Ranking minibinder mutants against an HTH hxlR-type protein

The target is an HTH hxlR-type domain-containing protein: MTRSRAHDPNVCGVTAAIAVIDGKWKTGVLWLLESGPQRPGELRRKLPGLSEKVLTQALREMVEDGLVHREVHDVLPLKTVYSLTDFGRELSELLGPLSDWGHRRLERLAAS

The starting minibinder, our first reference, is: SVRAEVLRRLRNSPEKIESVKEDGPASLEISVDDLFLEANGGRPPSDAELDALLVEALEVVRAA

Predicted starting complex, target first:
């Protein structure tokens, strides 16, 4: 039997981690929330080209995955604020070295 | 006023109202923020301006 499931996300931690940031915008959201809690309008303004629907879906998924905390204030105006969980902050910190590697790849492509 | 214009534009944007009904408070806040930017020359609302507007904007969505 030669079929292997070595990259199955159920048994590969790297593949599992990539799955939670799968999508164009989630790494940007993590990066922006490193600076502290933000309202959804702030996030949208800082990610040009990101539609409302895509942002709200990404935030919902990130809350479900335990990366982001959604606080709803109980004052008369409904106010939502998003922040990193401890788990999300761990992931965001791990993305720093990965980003550095990716930047070096972009430099290699521009040189060719 | 900027507030009145935002609420008028929201009433006239059935696609934004539908998004709020589907996606909830974050969608409302984004919609109001966007409309404020458009009505106010590209300057975003302060937290206080946004908070006050959200109360009235929620009533617009509920009435639709």

All structures and binding effects here are model predictions, and experiments might show something different.

Is the binder mutant S31N worth pursuing for binding?

Prediction: No, it binds far worse. In the reference, S31 on helix 3 only grazes target E52. With asparagine there, the binder cannot be placed reliably on the target, a loss that so faint a contact does not explain.

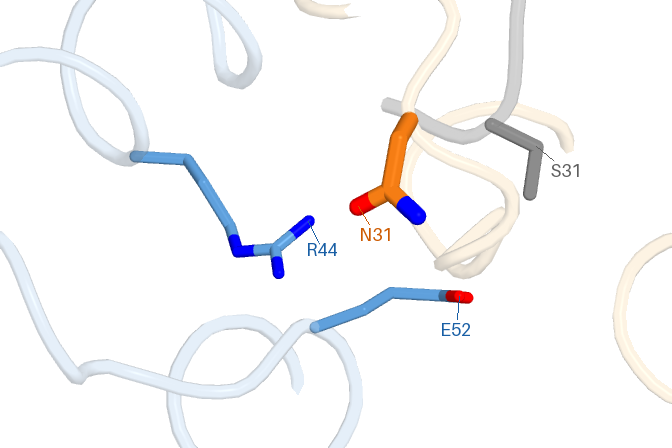
S31N laid onto the reference pose near target R44 and E52, with the old side chain gray, the new one orange and target residues blue. These views use one predicted model apiece and draw its polar contacts as dashes; the text counts only contacts that most of the models share.

Does S27A leave binding better or worse than the reference?

Prediction: Neither; it looks about equal. On helix 3, the serine's hydrogen bond to target E52 gives way to alanine packing against the same residue, which suggests the bond is dispensable. The reference stays.

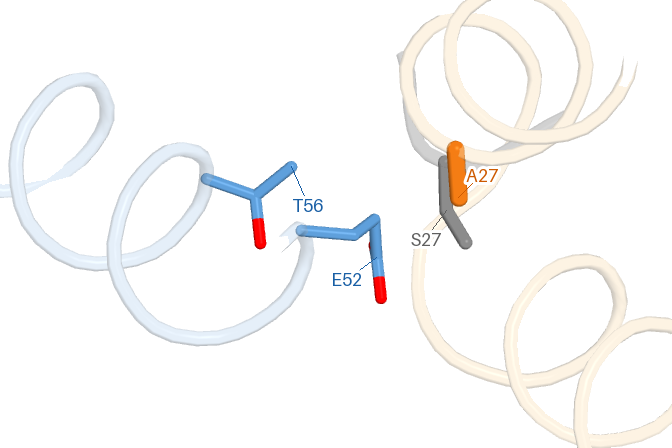
S27A beside target E52 and T56.

What is the effect of D47T/L50Y on binding?

Prediction: Negative. Both helix 4 positions face target R39. Tyrosine lies against it as leucine does, but threonine gives up the aspartate's salt bridge and hardly reaches it. The lost charge pairing is a plausible cause, though neither mutation is tested alone.

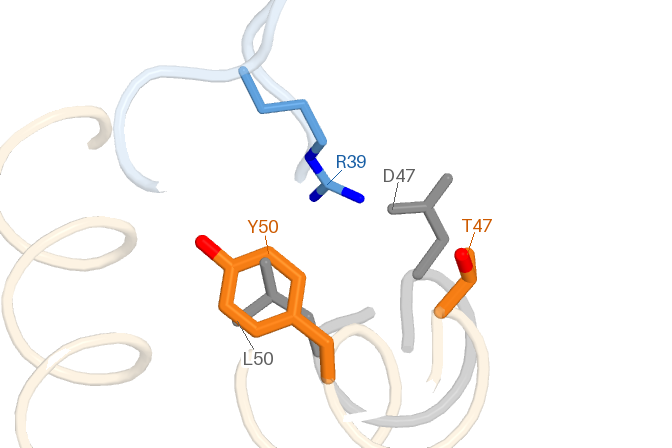
D47T and L50Y around target R39.

True or false: compared with the reference, E22Y/I30R changes binding very little?

Prediction: False; binding deteriorates sharply. In the reference, E22 on helix 2 forms a salt bridge with target K53, while I30 on helix 3 nestles against target P40, R44 and E52. The mutant has no dependable bound arrangement. Removing the acid could hurt, as could forcing a long, positive side chain in beside target R44.

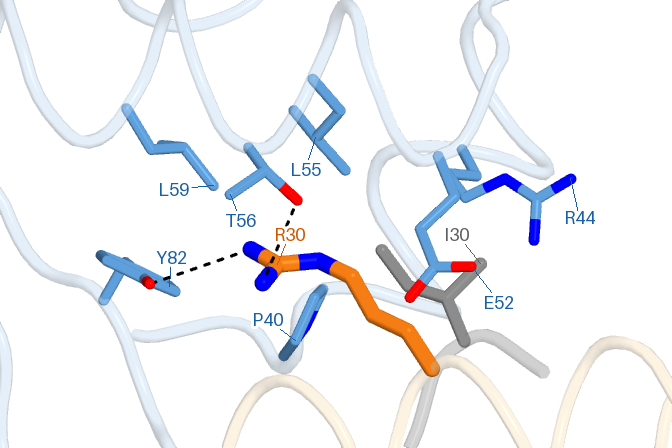
I30R among target P40, R44, E52 and L55.

If we swap in D33I, does the binder hold onto the target any differently?

Prediction: Not really, so the reference stands. D33 on helix 3 rests on target G41 and pairs with the charge of target R45. Isoleucine packs against R45 instead, perhaps offsetting the lost salt bridge. Elsewhere, binder E29 gains packing with target G41, while binder L37 and L50 lose theirs with target R45 and R39, respectively.

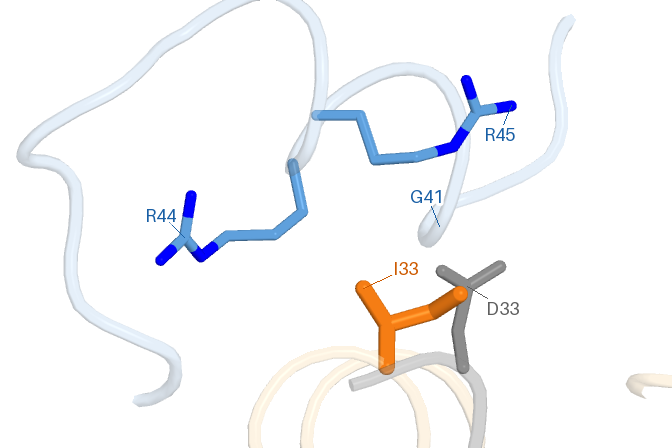
D33I with target G41, R44 and R45.

Does D23E/V55L bind less well than the reference?

Prediction: No, about as well, and it is not carried forward. On helix 2, glutamate keeps the aspartate's salt bridge to target R60 without sitting close to the like charge of target E52. On helix 4, leucine loses the valine's steady contact with target L76. The changes may each be minor, or may cancel.

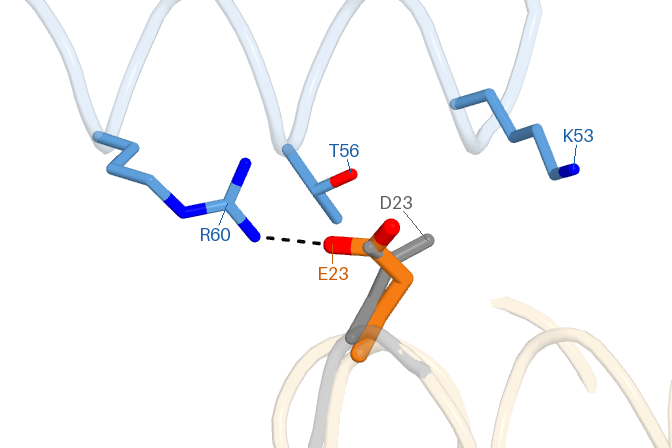
D23E near target K53, T56 and R60.

Is S19E worth pursuing?

Prediction: Not for binding, which is essentially unchanged. S19 on helix 2 brushes target E52, and glutamate puts a negative charge beside that acid. Binder K16 gains a salt bridge to E52, possibly balancing the repulsion.

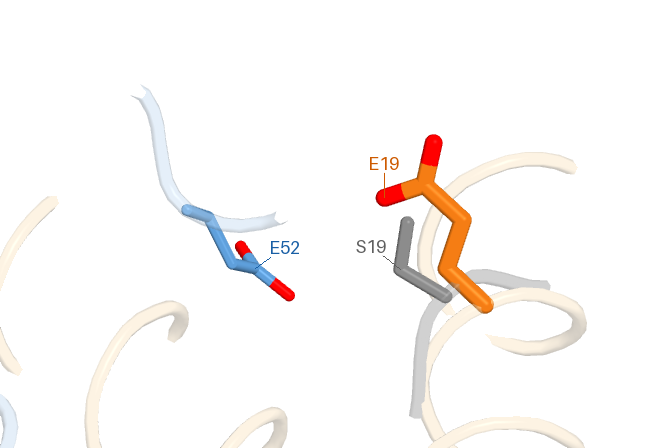
S19E next to target E52.

Is binding better or worse than the reference with D23W/E29L?

Prediction: Far worse. In the reference, binder D23 pairs with target R60, and E29 on helix 3 pairs with target R39 while leaning on it and on P40. The mutant finds no convincing position on the target, perhaps because neither hydrophobic replacement can complement an arginine's charge.

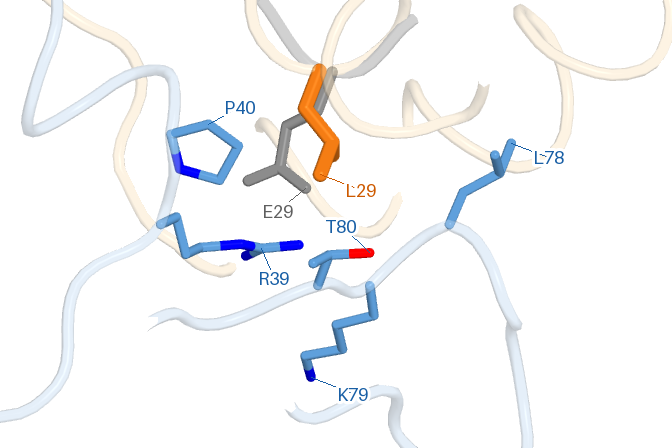
E29L with target R39, P40 and T80.

How does L50F/D51L affect binding?

Prediction: Negatively, and by a lot. Binder L50 normally lies against target R39, while D51, also on helix 4, forms a salt bridge with R39 and touches target P77. How the mutant docks is uncertain. Lost charge, added bulk or both may disrupt the fit around this arginine.

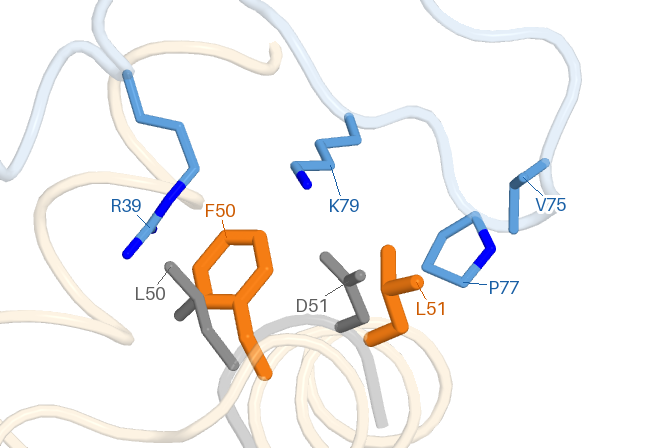
L50F and D51L near target R39, P77 and K79.

True or false: E29A/L50A makes little difference to binding?

Prediction: False; binding falls steeply. Alanines lack the acid that binder E29 offers target R39 and most of the packing surface that E29 and L50 supply. No reliable complex emerges, which again suggests that the side chains surrounding R39 matter.

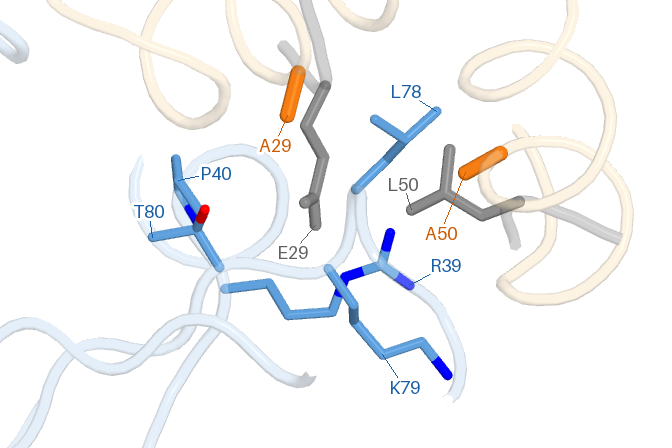
E29A and L50A with target R39, P40 and T80.

With I30Y/L50Q swapped in, does the binder hold on any differently?

Prediction: Yes, it loses much of its hold. A bulky ring replaces the isoleucine seated against target P40, R44 and E52, and a polar amide replaces the leucine against target R39. Either could spoil the packing, but the mutant's placement is too uncertain to tell.

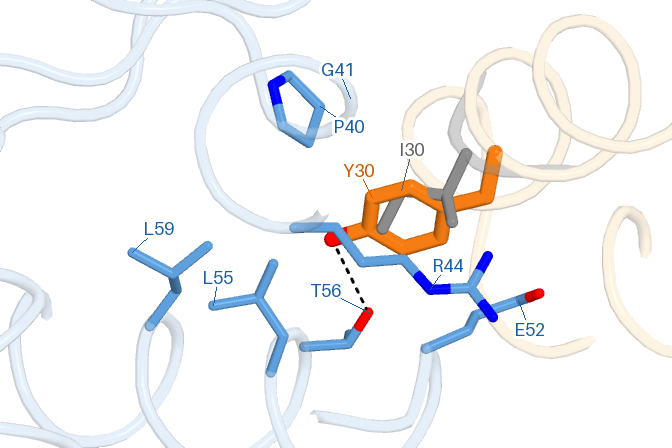
I30Y among target P40, R44, E52 and L55.

Does I30Y/P44Y bind less well than the reference?

Prediction: Yes, less well. Here the same replacement of binder I30 accompanies a change at P44, a binder loop residue resting on target R45. The new contacts cannot be assigned with confidence. Tyrosine may be too large for position 30, though the loop mutation could also contribute.

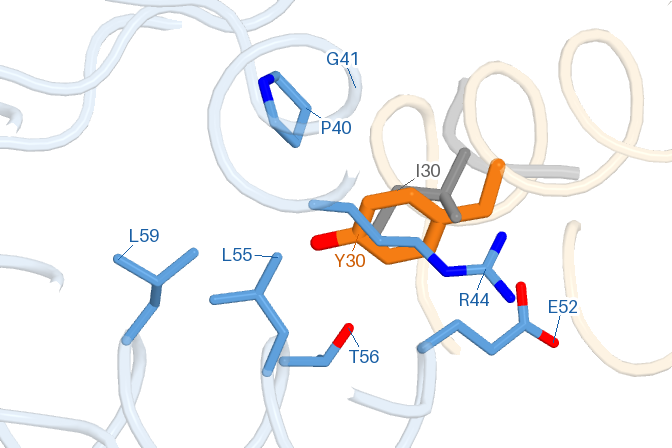
I30Y with target P40, G41, R44 and E52.

Is V55G worth pursuing for binding?

Prediction: Yes, it binds better and becomes the reference. V55 on helix 4 sits against L76 in a target loop, whereas glycine, having no side chain, scarcely meets it. The contacts do not explain the gain, but together with D23E/V55L the result suggests that this packing is expendable.

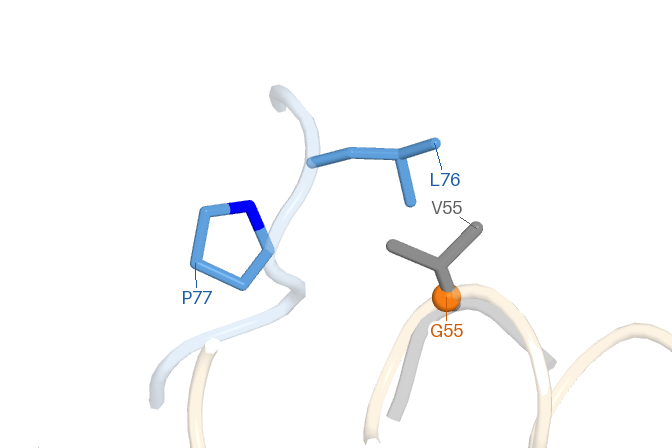
V55G opposite target L76 and P77.

Does adding S27A/S31I leave binding better or worse than this reference?

Prediction: Better, and both mutations are carried forward. A hydrogen bond from S27 and a glancing touch from S31 give way to packing of both new side chains against target E52. Binder E29 gains a hydrogen bond to target T80, and binder I30 reaches target L55. Meanwhile, binder S19 loses a hydrogen bond to E52, and binder D23 loses its salt bridge to target R60.

Since S27A alone is neutral in the starting design, S31I or the combination probably accounts for the gain. Glutamate has a nonpolar stem beneath its charged tip, which may suit isoleucine better than serine or asparagine.

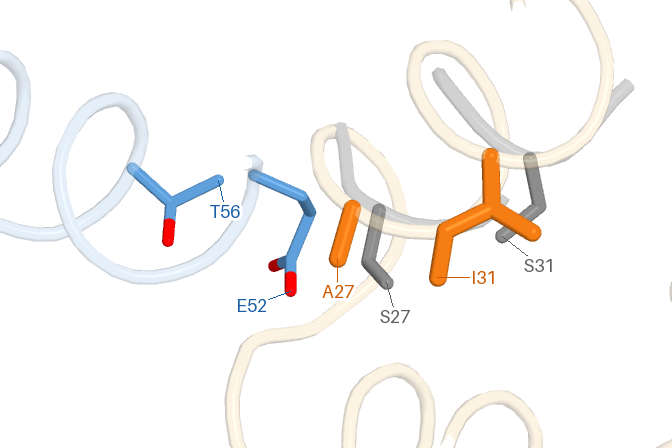
S27A and S31I beside target E52 and T56.

What is the effect of E29D/L37Q on binding?

Prediction: Positive, making this mutant the reference. The shorter acid at 29 keeps the salt bridge to target R39 and the packing with P40, but trades contacts with target K79 and T80 for a hydrogen bond to the backbone of target G41. Further along helix 3, glutamine rests on target R45 as leucine does, and elsewhere binder D23 gains contact with target T56. The backbone bond may help, but the two mutations cannot be credited separately.

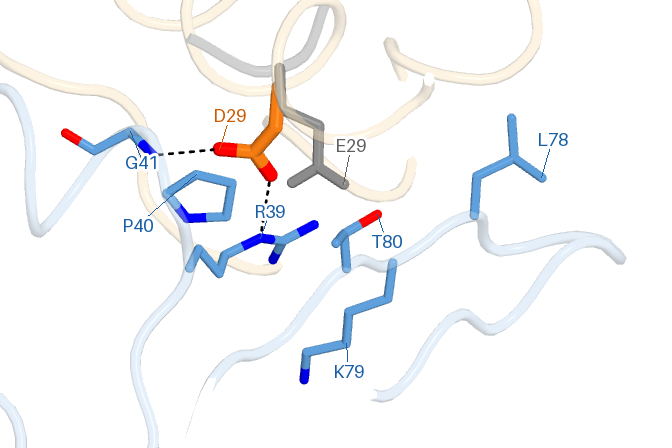
E29D among target R39, P40, G41, K79 and T80.

True or false: relative to the reference, I30R/D47L hardly changes binding?

Prediction: False; binding is much weaker, with no trustworthy docked structure. Arginine brings charge and length where binder I30 fits against target P40, R44, E52 and L55. Leucine at 47 removes a like charge near target E42, but also the salt bridge to target R39. Either mutation could be responsible.

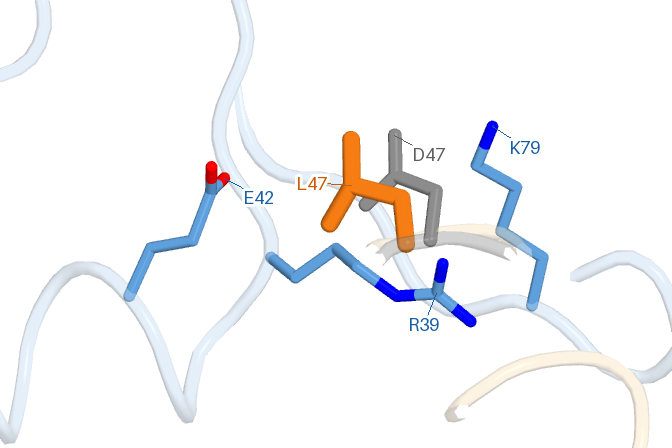
D47L laid onto the reference pose near target R39, E42 and K79.

If we swap in S19R/D33E, does the binder's hold change?

Prediction: Yes, it weakens greatly. Binder S19 only skims target E52 and K53, whereas arginine forms a salt bridge with E52. Glutamate at 33 keeps the contact with target G41 and the salt bridge to R45, though it no longer packs against R45. Elsewhere, binder E22 loses its salt bridge to target K53, and binder D23 and I30 lose their packing with target T56 and L55, respectively. These wider losses may outweigh the new charge pair.

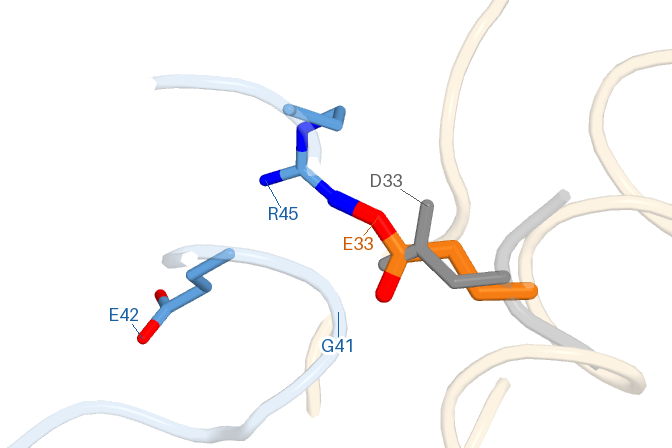
D33E near target G41, E42 and R45.

The best design overall carries S27A/E29D/S31I/L37Q/V55G and is predicted to bind far better than the start, with a confidently modelled interface: SVRAEVLRRLRNSPEKIESVKEDGPAALDIIVDDLFQEANGGRPPSDAELDALLGEALEVVRAA

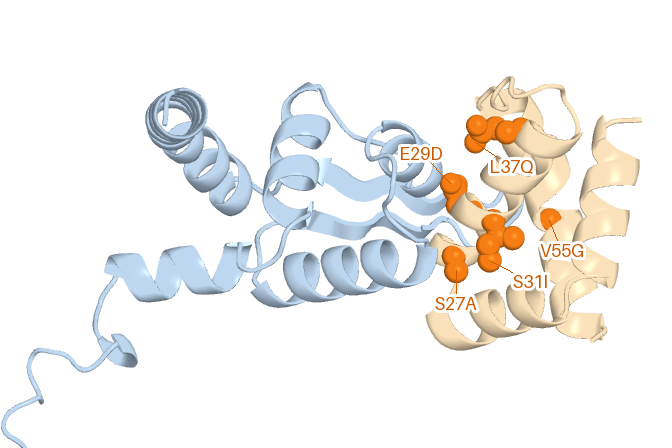
The final complex, with the target pale blue, the binder pale orange and side chains that differ from the start as orange spheres.

What does this target want from a binder? The predictions favor acids facing its basic residues: binder D29, D47 and D51 around target R39, binder E22 and D23 at target K53 and R60, and binder D34 and D33 at target R44 and R45. The charge at 33 appears optional, since isoleucine does about as well, while D34 is never varied.

They also favor aliphatic packing, with binder I30 against target P40, R44, E52 and L55, binder A27 and I31 along target E52, and binder L50 against target R39. Binder A26 covers target P40 and Y82, binder Q37 and P44 rest on target R45, and binder L54 and L58 meet target L78. At binder position 55, glycine is preferred to valine.

The predictions disfavor asparagine at binder position 31, as well as S19R/D33E despite its added salt bridge. They also count against arginine or tyrosine at 30, replacing L50, and removing the acids at 22, 23, 29, 47 or 51, although these warnings all rest on paired mutations.